# Fitting a minibinder to a bacterial lipocalin-type protein

An exposed protein backbone offers hydrogen bonds only to a partner that lines up with it, while nonpolar side chains favor one that shields them from water. This site, on a lipocalin/cytosolic fatty-acid binding domain-containing protein from Thioclava sp. SK-1, posed both problems to a 63-residue minibinder. The structures and the effect of every edit were inferred by computation, not measured.

Target sequence: MRADDTSISSIVLFSPERFSGDWQVLESATQGCHGAPQHWRWDGTSRFTLSGVDCTGIKPTHLGGVAALTGPGARMMPDTGFGREPIWVLWVDQDYRIAVLGTPSGQFGQIIGRKGIEDRPDLRKAAREILEFNGYFPAAIGH

Starting binder: MTLEEQIVEAAENGQAVQVPDDDYARAKAFAEANGIRTLRAYPYDKYIQLHISPKNLKLRRLR

This is the structural model for those sequences.
């Protein structure tokens, strides 16, 4: 859920190679999704193959299909997953341990993290600030 | 391309600009003078992310 009149901003500098790999959902409005796997496998040229759990709807479902890296920057276009919403990376830390995802429509926002992110509550706090700055309400109030 | 030009281009494209720490004060001052909201996303990162809110720049519909 997002405030009216707030646009989201995707990051300019993005490395699909570094974004590739295994993530887990840390925060999502979808109930039952804490720790859910979300995998982004970069093909080296143009697309990610997606797998794991899709935490963008009312309940967790299967995540599959591919997402084209369309640009500018960190913008991906799924062919099947995420309700076929464009996916924008709003932030990723410098070591690609945590990321904030959103949609230009405002349909959902999400925080994903690598294994071991639980040792870094400072990064998780920053990710929440990015979501709030981009007009998303904290996950504790948005189901 | 100058820092200021990067900020304007990012605002037009709905993007967040990442700037080195040494440029933060200049980037923040320019952005705010042009109605662009800023956030320093992670205080220990080598880059500072400026989030762009389209206020005084022409923007396209949702991208």
């Amino acid at each position: 859920m997002r405030a009216d009149d707030t646009s989201i901003s995707s990051i300019v500098l993005f490395s699909p190679e570094r974004f590739s790999g295994d993530w887990q959902v840390l925060e999502s409005a979808t109930q039952g999704c804490h720790g859910a796997p979300q995998h982004w496998r970069w093909d080296g040229t143009s697309r990610f193959t997606l797998s794991g759990v899709d935490c963008t709807g009312i309940k967790p479902t299967h995540l599959g299909g591919v997402a084209a890296l369309t640009g500018p920057g960190a913008r991906m276009m799924p062919d099947t997953g995420f309700g076929r919403e464009p996916i924008w990376v709003l932030w990723v830390d410098q070591d690609y341990r945590i990321a904030v995802l959103g949609t230009p429509s405002g349909q959902f926002g999400q925080i994903i993290g690598r294994k071991g992110i639980e040792d870094r509550p400072d990064l998780r706090k920053a990710a929440r600030e990015i979501l709030e700055f981009n007009g998303y309400f904290p996950a504790a109030i948005g189901h | 391309m100058t820092l200021e030009e990067q900020i304007v281009e990012a605002a037009e494209n709905g993007q967040a600009v990442q700037v080195p720490d040494d440029d933060y004060a200049r980037a923040k001052a320019f952005a705010e003078a042009n109605g662009i909201r800023t956030l320093r996303a992670y205080p220990y990162d080598k880059y500072i992310q400026l989030h762009i809110s389209p206020k005084n720049l022409k923007l396209r519909r949702l991208r």

At the start, binder Gly14 and Ala16 paired backbone to backbone with the target loop carrying Ser10 and Val12. Binder Leu39 and His51 covered Ile130 and Phe133 on a target helix, while binder Tyr42 and Gln49 lay against target Trp91. Each variant was made from the running best, initially this design, and compared with it.

## Q18F + T38I

The predicted outcome of Q18F + T38I was a large loss of binding. Binder Gln18 had rested on target Leu13, and binder Thr38 had grazed target Phe133. Both edits added nonpolar surface, but the variant could not be placed reliably, so the cause remained unclear.

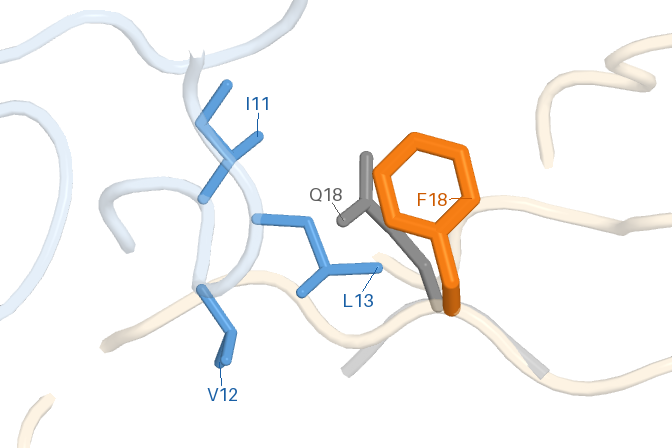
Q18F overlaid on the earlier pose near target Ile11, Val12 and Leu13, with the old side chain gray, the new one orange and target residues blue. Dashes in these pictures mark polar contacts in a single prediction; the text goes by what most predictions agree on, which may be fewer bonds.

## L39E + K46Q

Given L39E + K46Q, modelled binding dropped, and no dependable pose emerged. Binder Leu39 had covered target Ile130 and Phe133, where burying a carboxylate would be costly. That made L39E the likelier cause, though unproven, since binder Lys46 had bonded to target Gln94 only through its backbone.

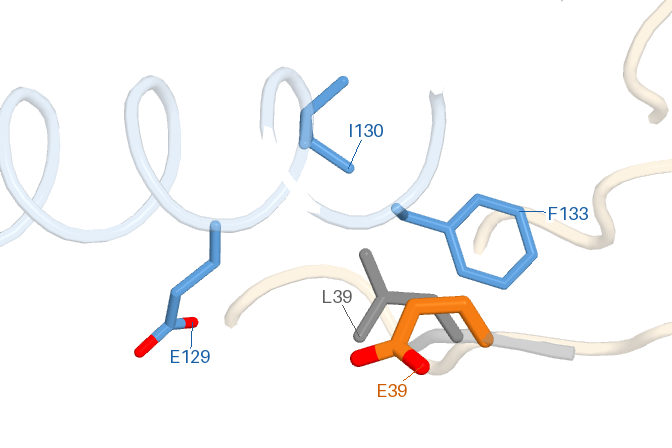
L39E beside target Glu129, Ile130 and Phe133.

## P54L

In the P54L variant, the binder's predicted hold was essentially unchanged. Binder Pro54 had leaned on target Ser7; leucine merely brushed target Ser9. The pose shifted and some contacts lapsed, but binder Ser53 replaced binder Ile52 in hydrogen bonding to that serine, perhaps compensating.

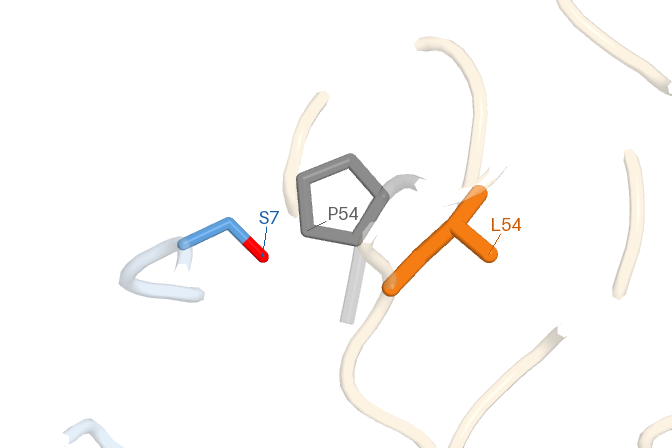
P54L near target Ser7, with the old binder overlaid on the new pose.

## G14R + K46A

The computed call for G14R + K46A was flat binding. Binder Arg14 kept glycine's backbone bonds to target Ser10 and Arg75 and added packing against target Ser7 and Trp88. Binder position 46 lost its bond to target Gln94. The edits may have been neutral or offset each other.

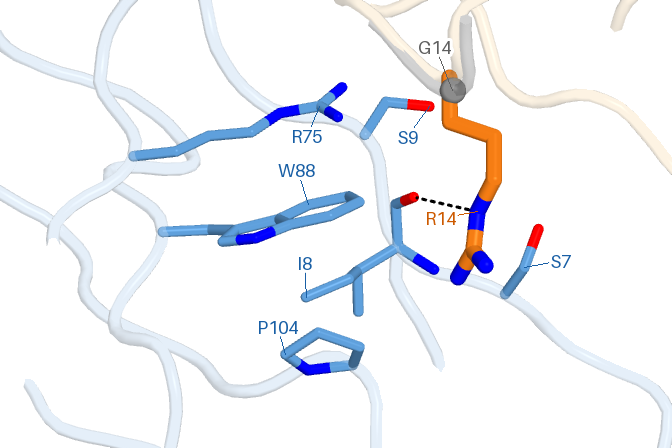
G14R among target Ser7, Arg75 and Trp88.

## H51Q

The complex bearing H51Q was predicted to be tighter, and this variant became the running best. On the binder's third strand, His51 had touched target Ile130 and Phe133. Glutamine kept the phenylalanine contact and hydrogen bonded to the backbone of target Ser9, suggesting that a flexible amide suited this boundary between polar and nonpolar surfaces. Binder Gln18 also gained a bond to the backbone of target Val92, although some contacts elsewhere disappeared.

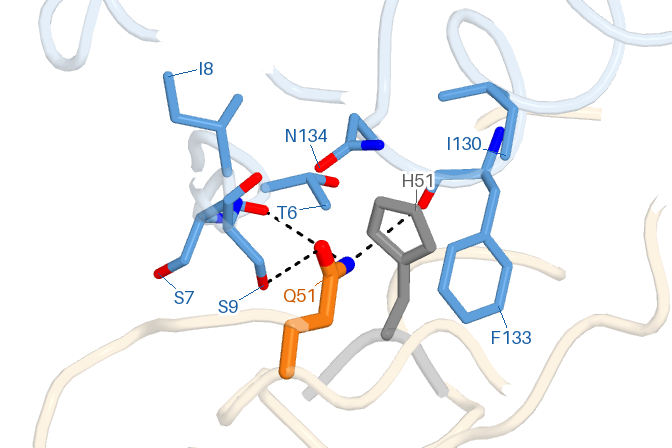
H51Q with target Ser9, Ile130, Phe133 and Asn134.

## P43R

With P43R, the binder was expected to bind far less avidly. Pro43, on its second strand, had skimmed target Arg120, Asp122, Leu123 and Ala126. A long, charged side chain may have fitted poorly in that arrangement, but there was no trustworthy pose to check.

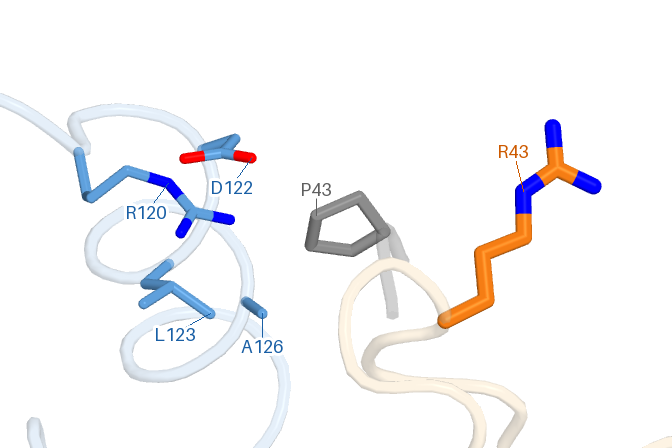
P43R overlaid on the earlier pose near target Arg120, Asp122, Leu123 and Ala126.

## K46G + Y47R

K46G + Y47R brought a predicted loss of binding. Binder Tyr47 had hardly reached target Gln94; arginine packed against it and bonded to the backbone of target Val92, which binder Gln18 released. Binder position 46 had no stable contact before or after, so any harm from glycine was probably indirect, perhaps through a floppier loop.

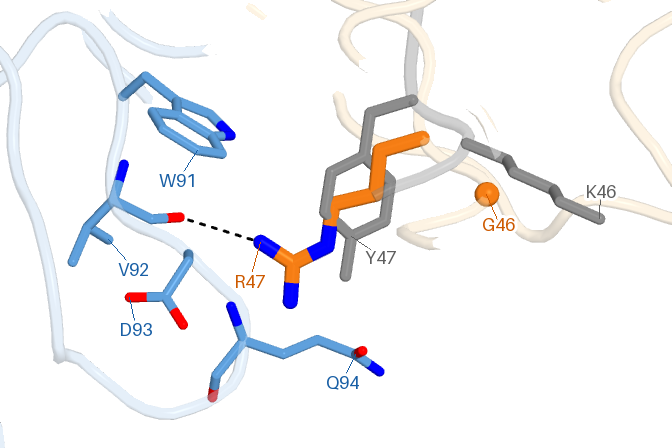
K46G + Y47R near target Trp91, Val92 and Gln94.

## Y47R

Given Y47R alone, computed binding stayed level. Like tyrosine, the binder's arginine only grazed target Gln94. This pointed to K46G, at least alongside Y47R, as the source of the preceding loss.

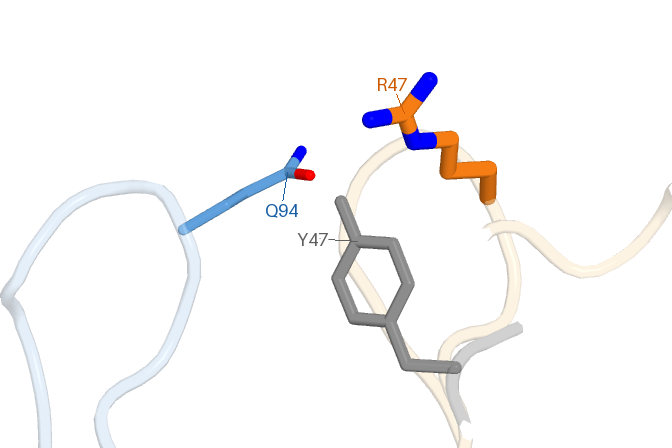
Y47R beside target Gln94, with the old binder overlaid on the new pose.

## P43I

In the P43I variant, the modelled hold was weaker. Binder Ile43 packed against target Leu123, which proline had only skimmed, so the contacts did not explain the decline. Proline's restricted backbone may have helped in this pose.

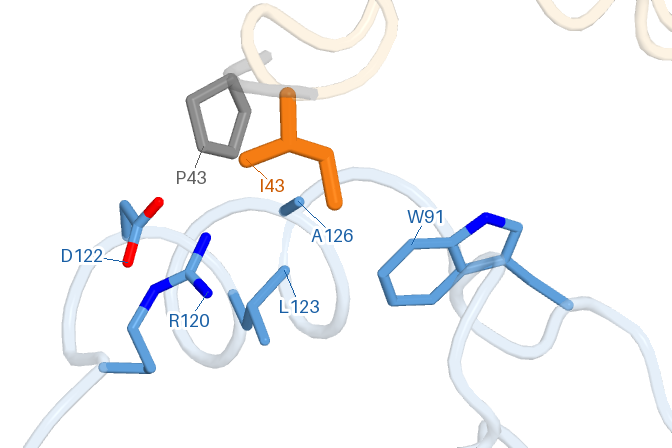
P43I among target Trp91, Leu123 and Ala126.

## A10Q

For A10Q, predicted binding was sharply down. Both side chains, on the binder's first helix, scarcely touched target Val12. However, binder Ala16 lost its backbone pairing with that valine, and binder Gln18 traded its bond to target Val92 for packing on target Leu13. The extra bulk plausibly disturbed the neighboring strand's alignment.

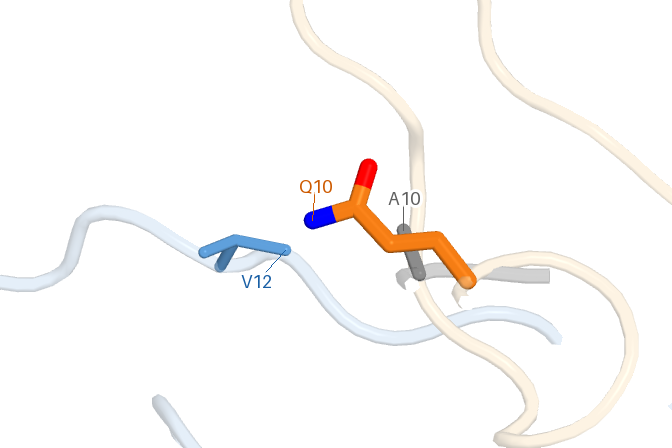
A10Q beside target Val12.

## R37S

The complex bearing R37S was modelled as looser than the running best. Binder Arg37 had both packed against target Phe133 and hydrogen bonded to its backbone. Serine kept only the packing, presumably being too short to make the bond.

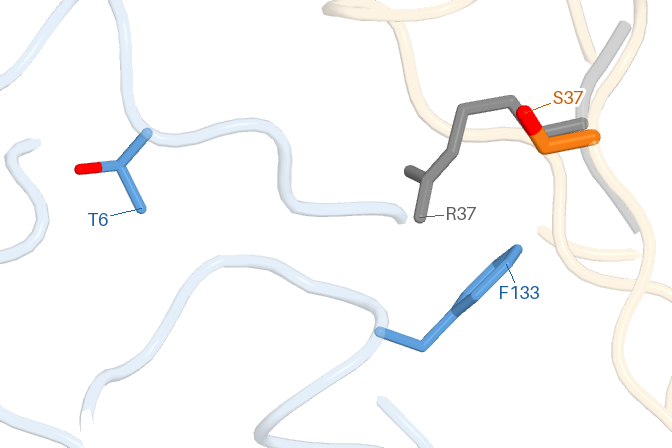
R37S with target Thr6 and Phe133.

## Y47R + N56D

With Y47R + N56D, the binder was expected to bind much as before. Binder Arg47 now bonded to the backbones of target Val92 and Asp93, while binder position 56 remained without a steady partner. Further hydrogen bonds appeared at target Ser7 and Asn134. Such bonds replace ones made to water, which may explain the absence of a net benefit.

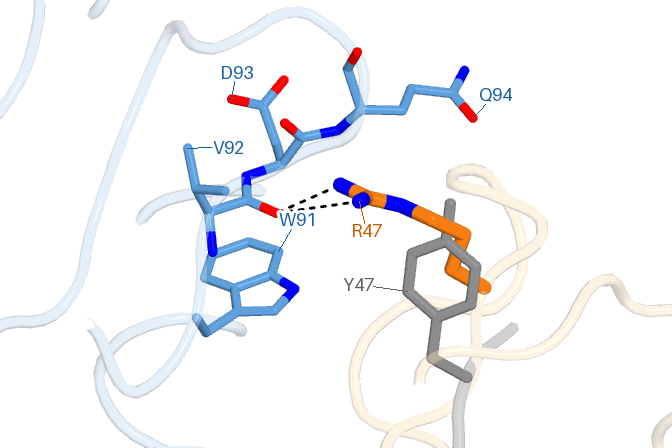
Y47R near target Val92, Asp93 and Gln94.

## T38D + P43R

The outcome of T38D + P43R was a large predicted gain in binding, and both edits joined H51Q in the running best. Binder Thr38 and Pro43 had touched the target lightly, yet neither replacement contacted it steadily. Instead, the pose shifted. The binder's first helix brought Gln6 onto target Val12 and Leu13, and binder Glu9 onto the same valine. Binder Gly14 gave up its pairing with target Ser10, and binder Arg37 left target Phe133.

Better coverage of the nonpolar loop residues may have outweighed those losses. P43R alone had been strongly unfavorable, so its effect depended on context. T38D was never tried alone, leaving open whether it needed the arginine.

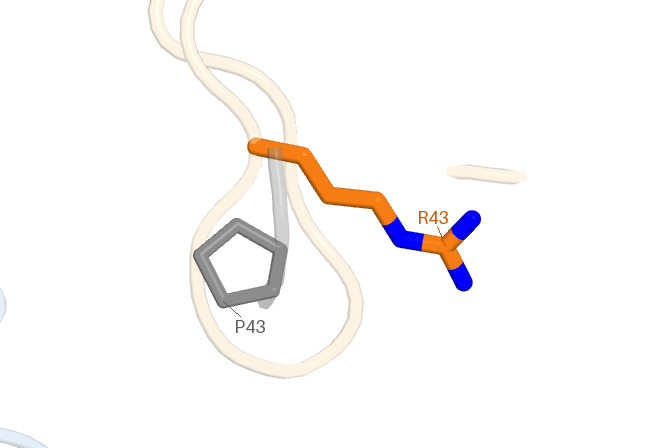
P43R with the old binder overlaid on the new pose and no target residue near enough to draw.

## G14Y

Given G14Y, computed binding fell. Binder Tyr14 kept the backbone bond to target Arg75 and reached target Ser7, but binder Glu9 left target Val12, and binder Tyr44 lost contacts with target Trp91 and Gln94. Arginine had been tolerated here in the earlier pose, alongside K46A, so the rigid ring or the new pose may have mattered more than size.

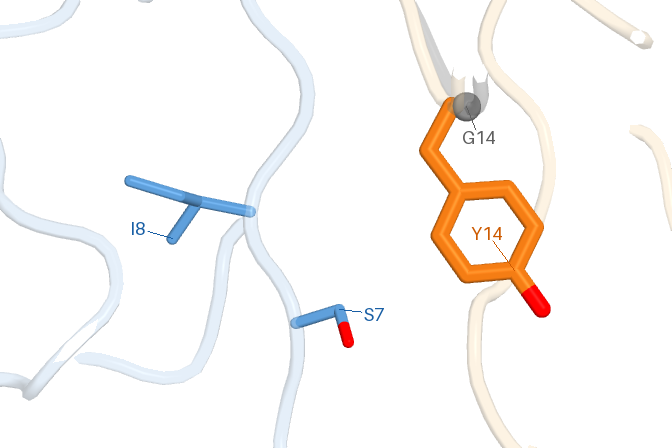
G14Y beside target Ser7 and Ile8.

## R40Y + Q49I

In the R40Y + Q49I variant, the predicted hold was weaker. Binder Arg40 and Gln49 had hydrogen bonded to the backbones of target Phe133 and Leu90, respectively. Both bonds vanished, although tyrosine lay against target Phe133 and isoleucine against target Trp91 and Ile130. Packing apparently failed to replace those polar anchors, though neither edit was isolated.

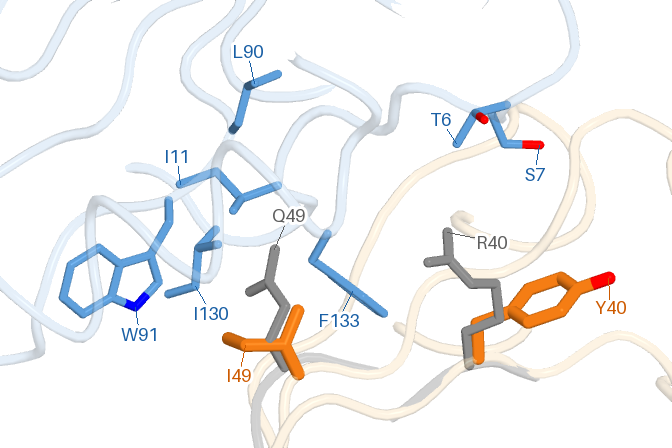
R40Y + Q49I with target Leu90, Trp91, Ile130 and Phe133.

## A16E + Y44W

For A16E + Y44W, modelled binding was steeply down. Binder Glu16 preserved the backbone pairing but packed against target Ser9 instead of Ile11. Binder Trp44 touched target Trp91, Asp93 and Leu123 but lacked tyrosine's hydrogen bonds to target Trp91 and Gln94. Either a confined charge or the missing hydroxyl could have been costly.

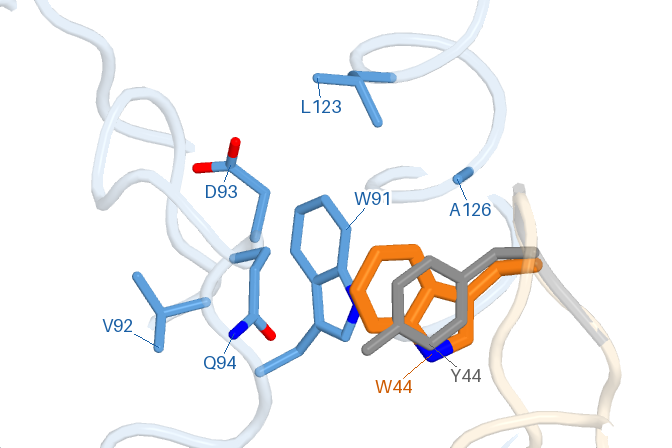
Y44W among target Trp91, Asp93, Gln94 and Leu123.

## D45Q + Y47R

The complex bearing D45Q + Y47R was predicted to be about as tight as the running best. Neutralizing binder Asp45 removed its salt bridge to target Arg120, while binder Arg47 kept tyrosine's packing on target Gln94. Binder Tyr44 moved from target Trp91 toward Asp122 and Leu123. The bridge was probably worth little, or was compensated.

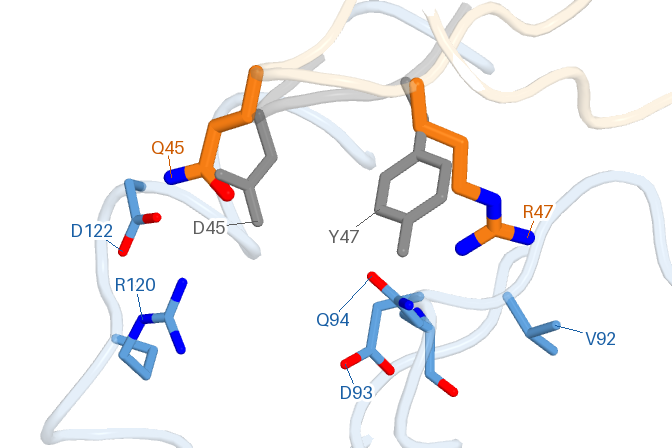
D45Q + Y47R near target Gln94, Arg120 and Asp122.

## A10P + A16N

With A10P + A16N, the binder was expected to bind far less avidly, and its placement became uncertain. Proline could have distorted the binder's first helix beside target Val12. Asparagine could have crowded the spot where binder Ala16 had paired with the target loop and touched target Ile11. Their effects could not be separated.

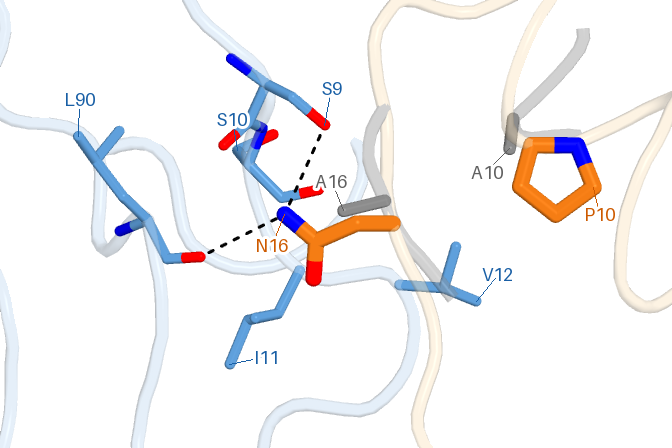
A10P + A16N near target Ser10, Ile11 and Val12.

## E9V

E9V produced no real change in predicted binding. Binder Val9 packed against target Val12 as glutamate had, suggesting that either side chain supplied enough hydrocarbon. Nearby, binder Gly14 switched its backbone bond from target Arg75 to Ser9, and binder Gln15 gained bonds to the target loop.

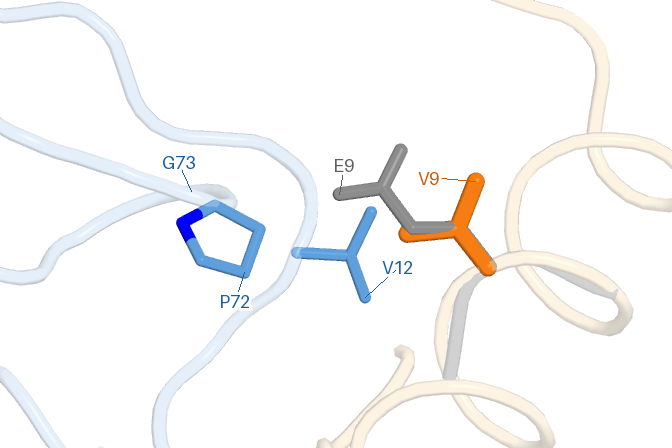
E9V with target Val12, Pro72 and Gly73.

## T38D + P43R + H51Q and what the target wanted

The best design overall carried T38D + P43R + H51Q. It had a confidently modelled interface and was predicted to bind far better than the start.

Final binder: MTLEEQIVEAAENGQAVQVPDDDYARAKAFAEANGIRDLRAYRYDKYIQLQISPKNLKLRRLR

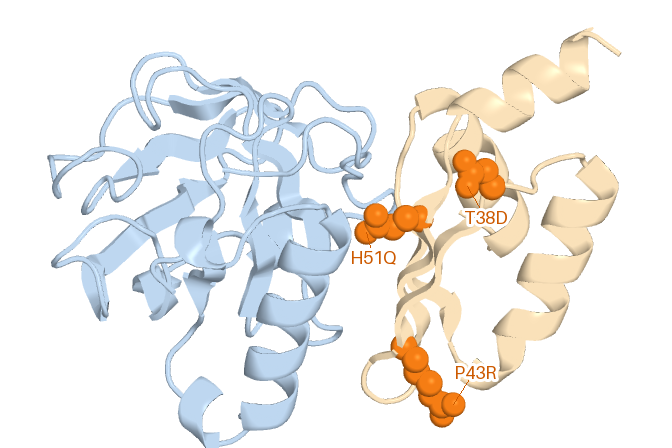
The whole final complex, with the target pale blue, the binder pale orange and the side chains from T38D + P43R + H51Q as orange spheres.

Along the target's loop, the predictions favored a binder strand pairing its backbone with target Ser10 and Val12 through a small residue, Ala16. Beside it, binder Gln6 and Glu9 covered target Val12, with Gln6 also reaching target Leu13 and valine serving equally at binder position 9. That pose came with binder Asp38 and Arg43 together, although neither held the target directly.

Elsewhere, the predictions favored side chains that combined packing with hydrogen bonding. Binder Gln51 had the clearest support, and in the final pose it touched target Ser9 and Phe133 while bonding to target Asn134. Binder Arg40, Tyr44 and Gln49 fitted the same pattern, with evidence only from paired edits. So did the unedited binder Tyr42, against target Glu129, Ile130 and Phe133.

The predictions disfavored variants that replaced the alanines at binder positions 10 and 16, put tyrosine at 14 or glycine at 46, or gave up side-chain bonds to the target backbone for packing alone. Extra polar contacts from binder position 47 brought no predicted gain.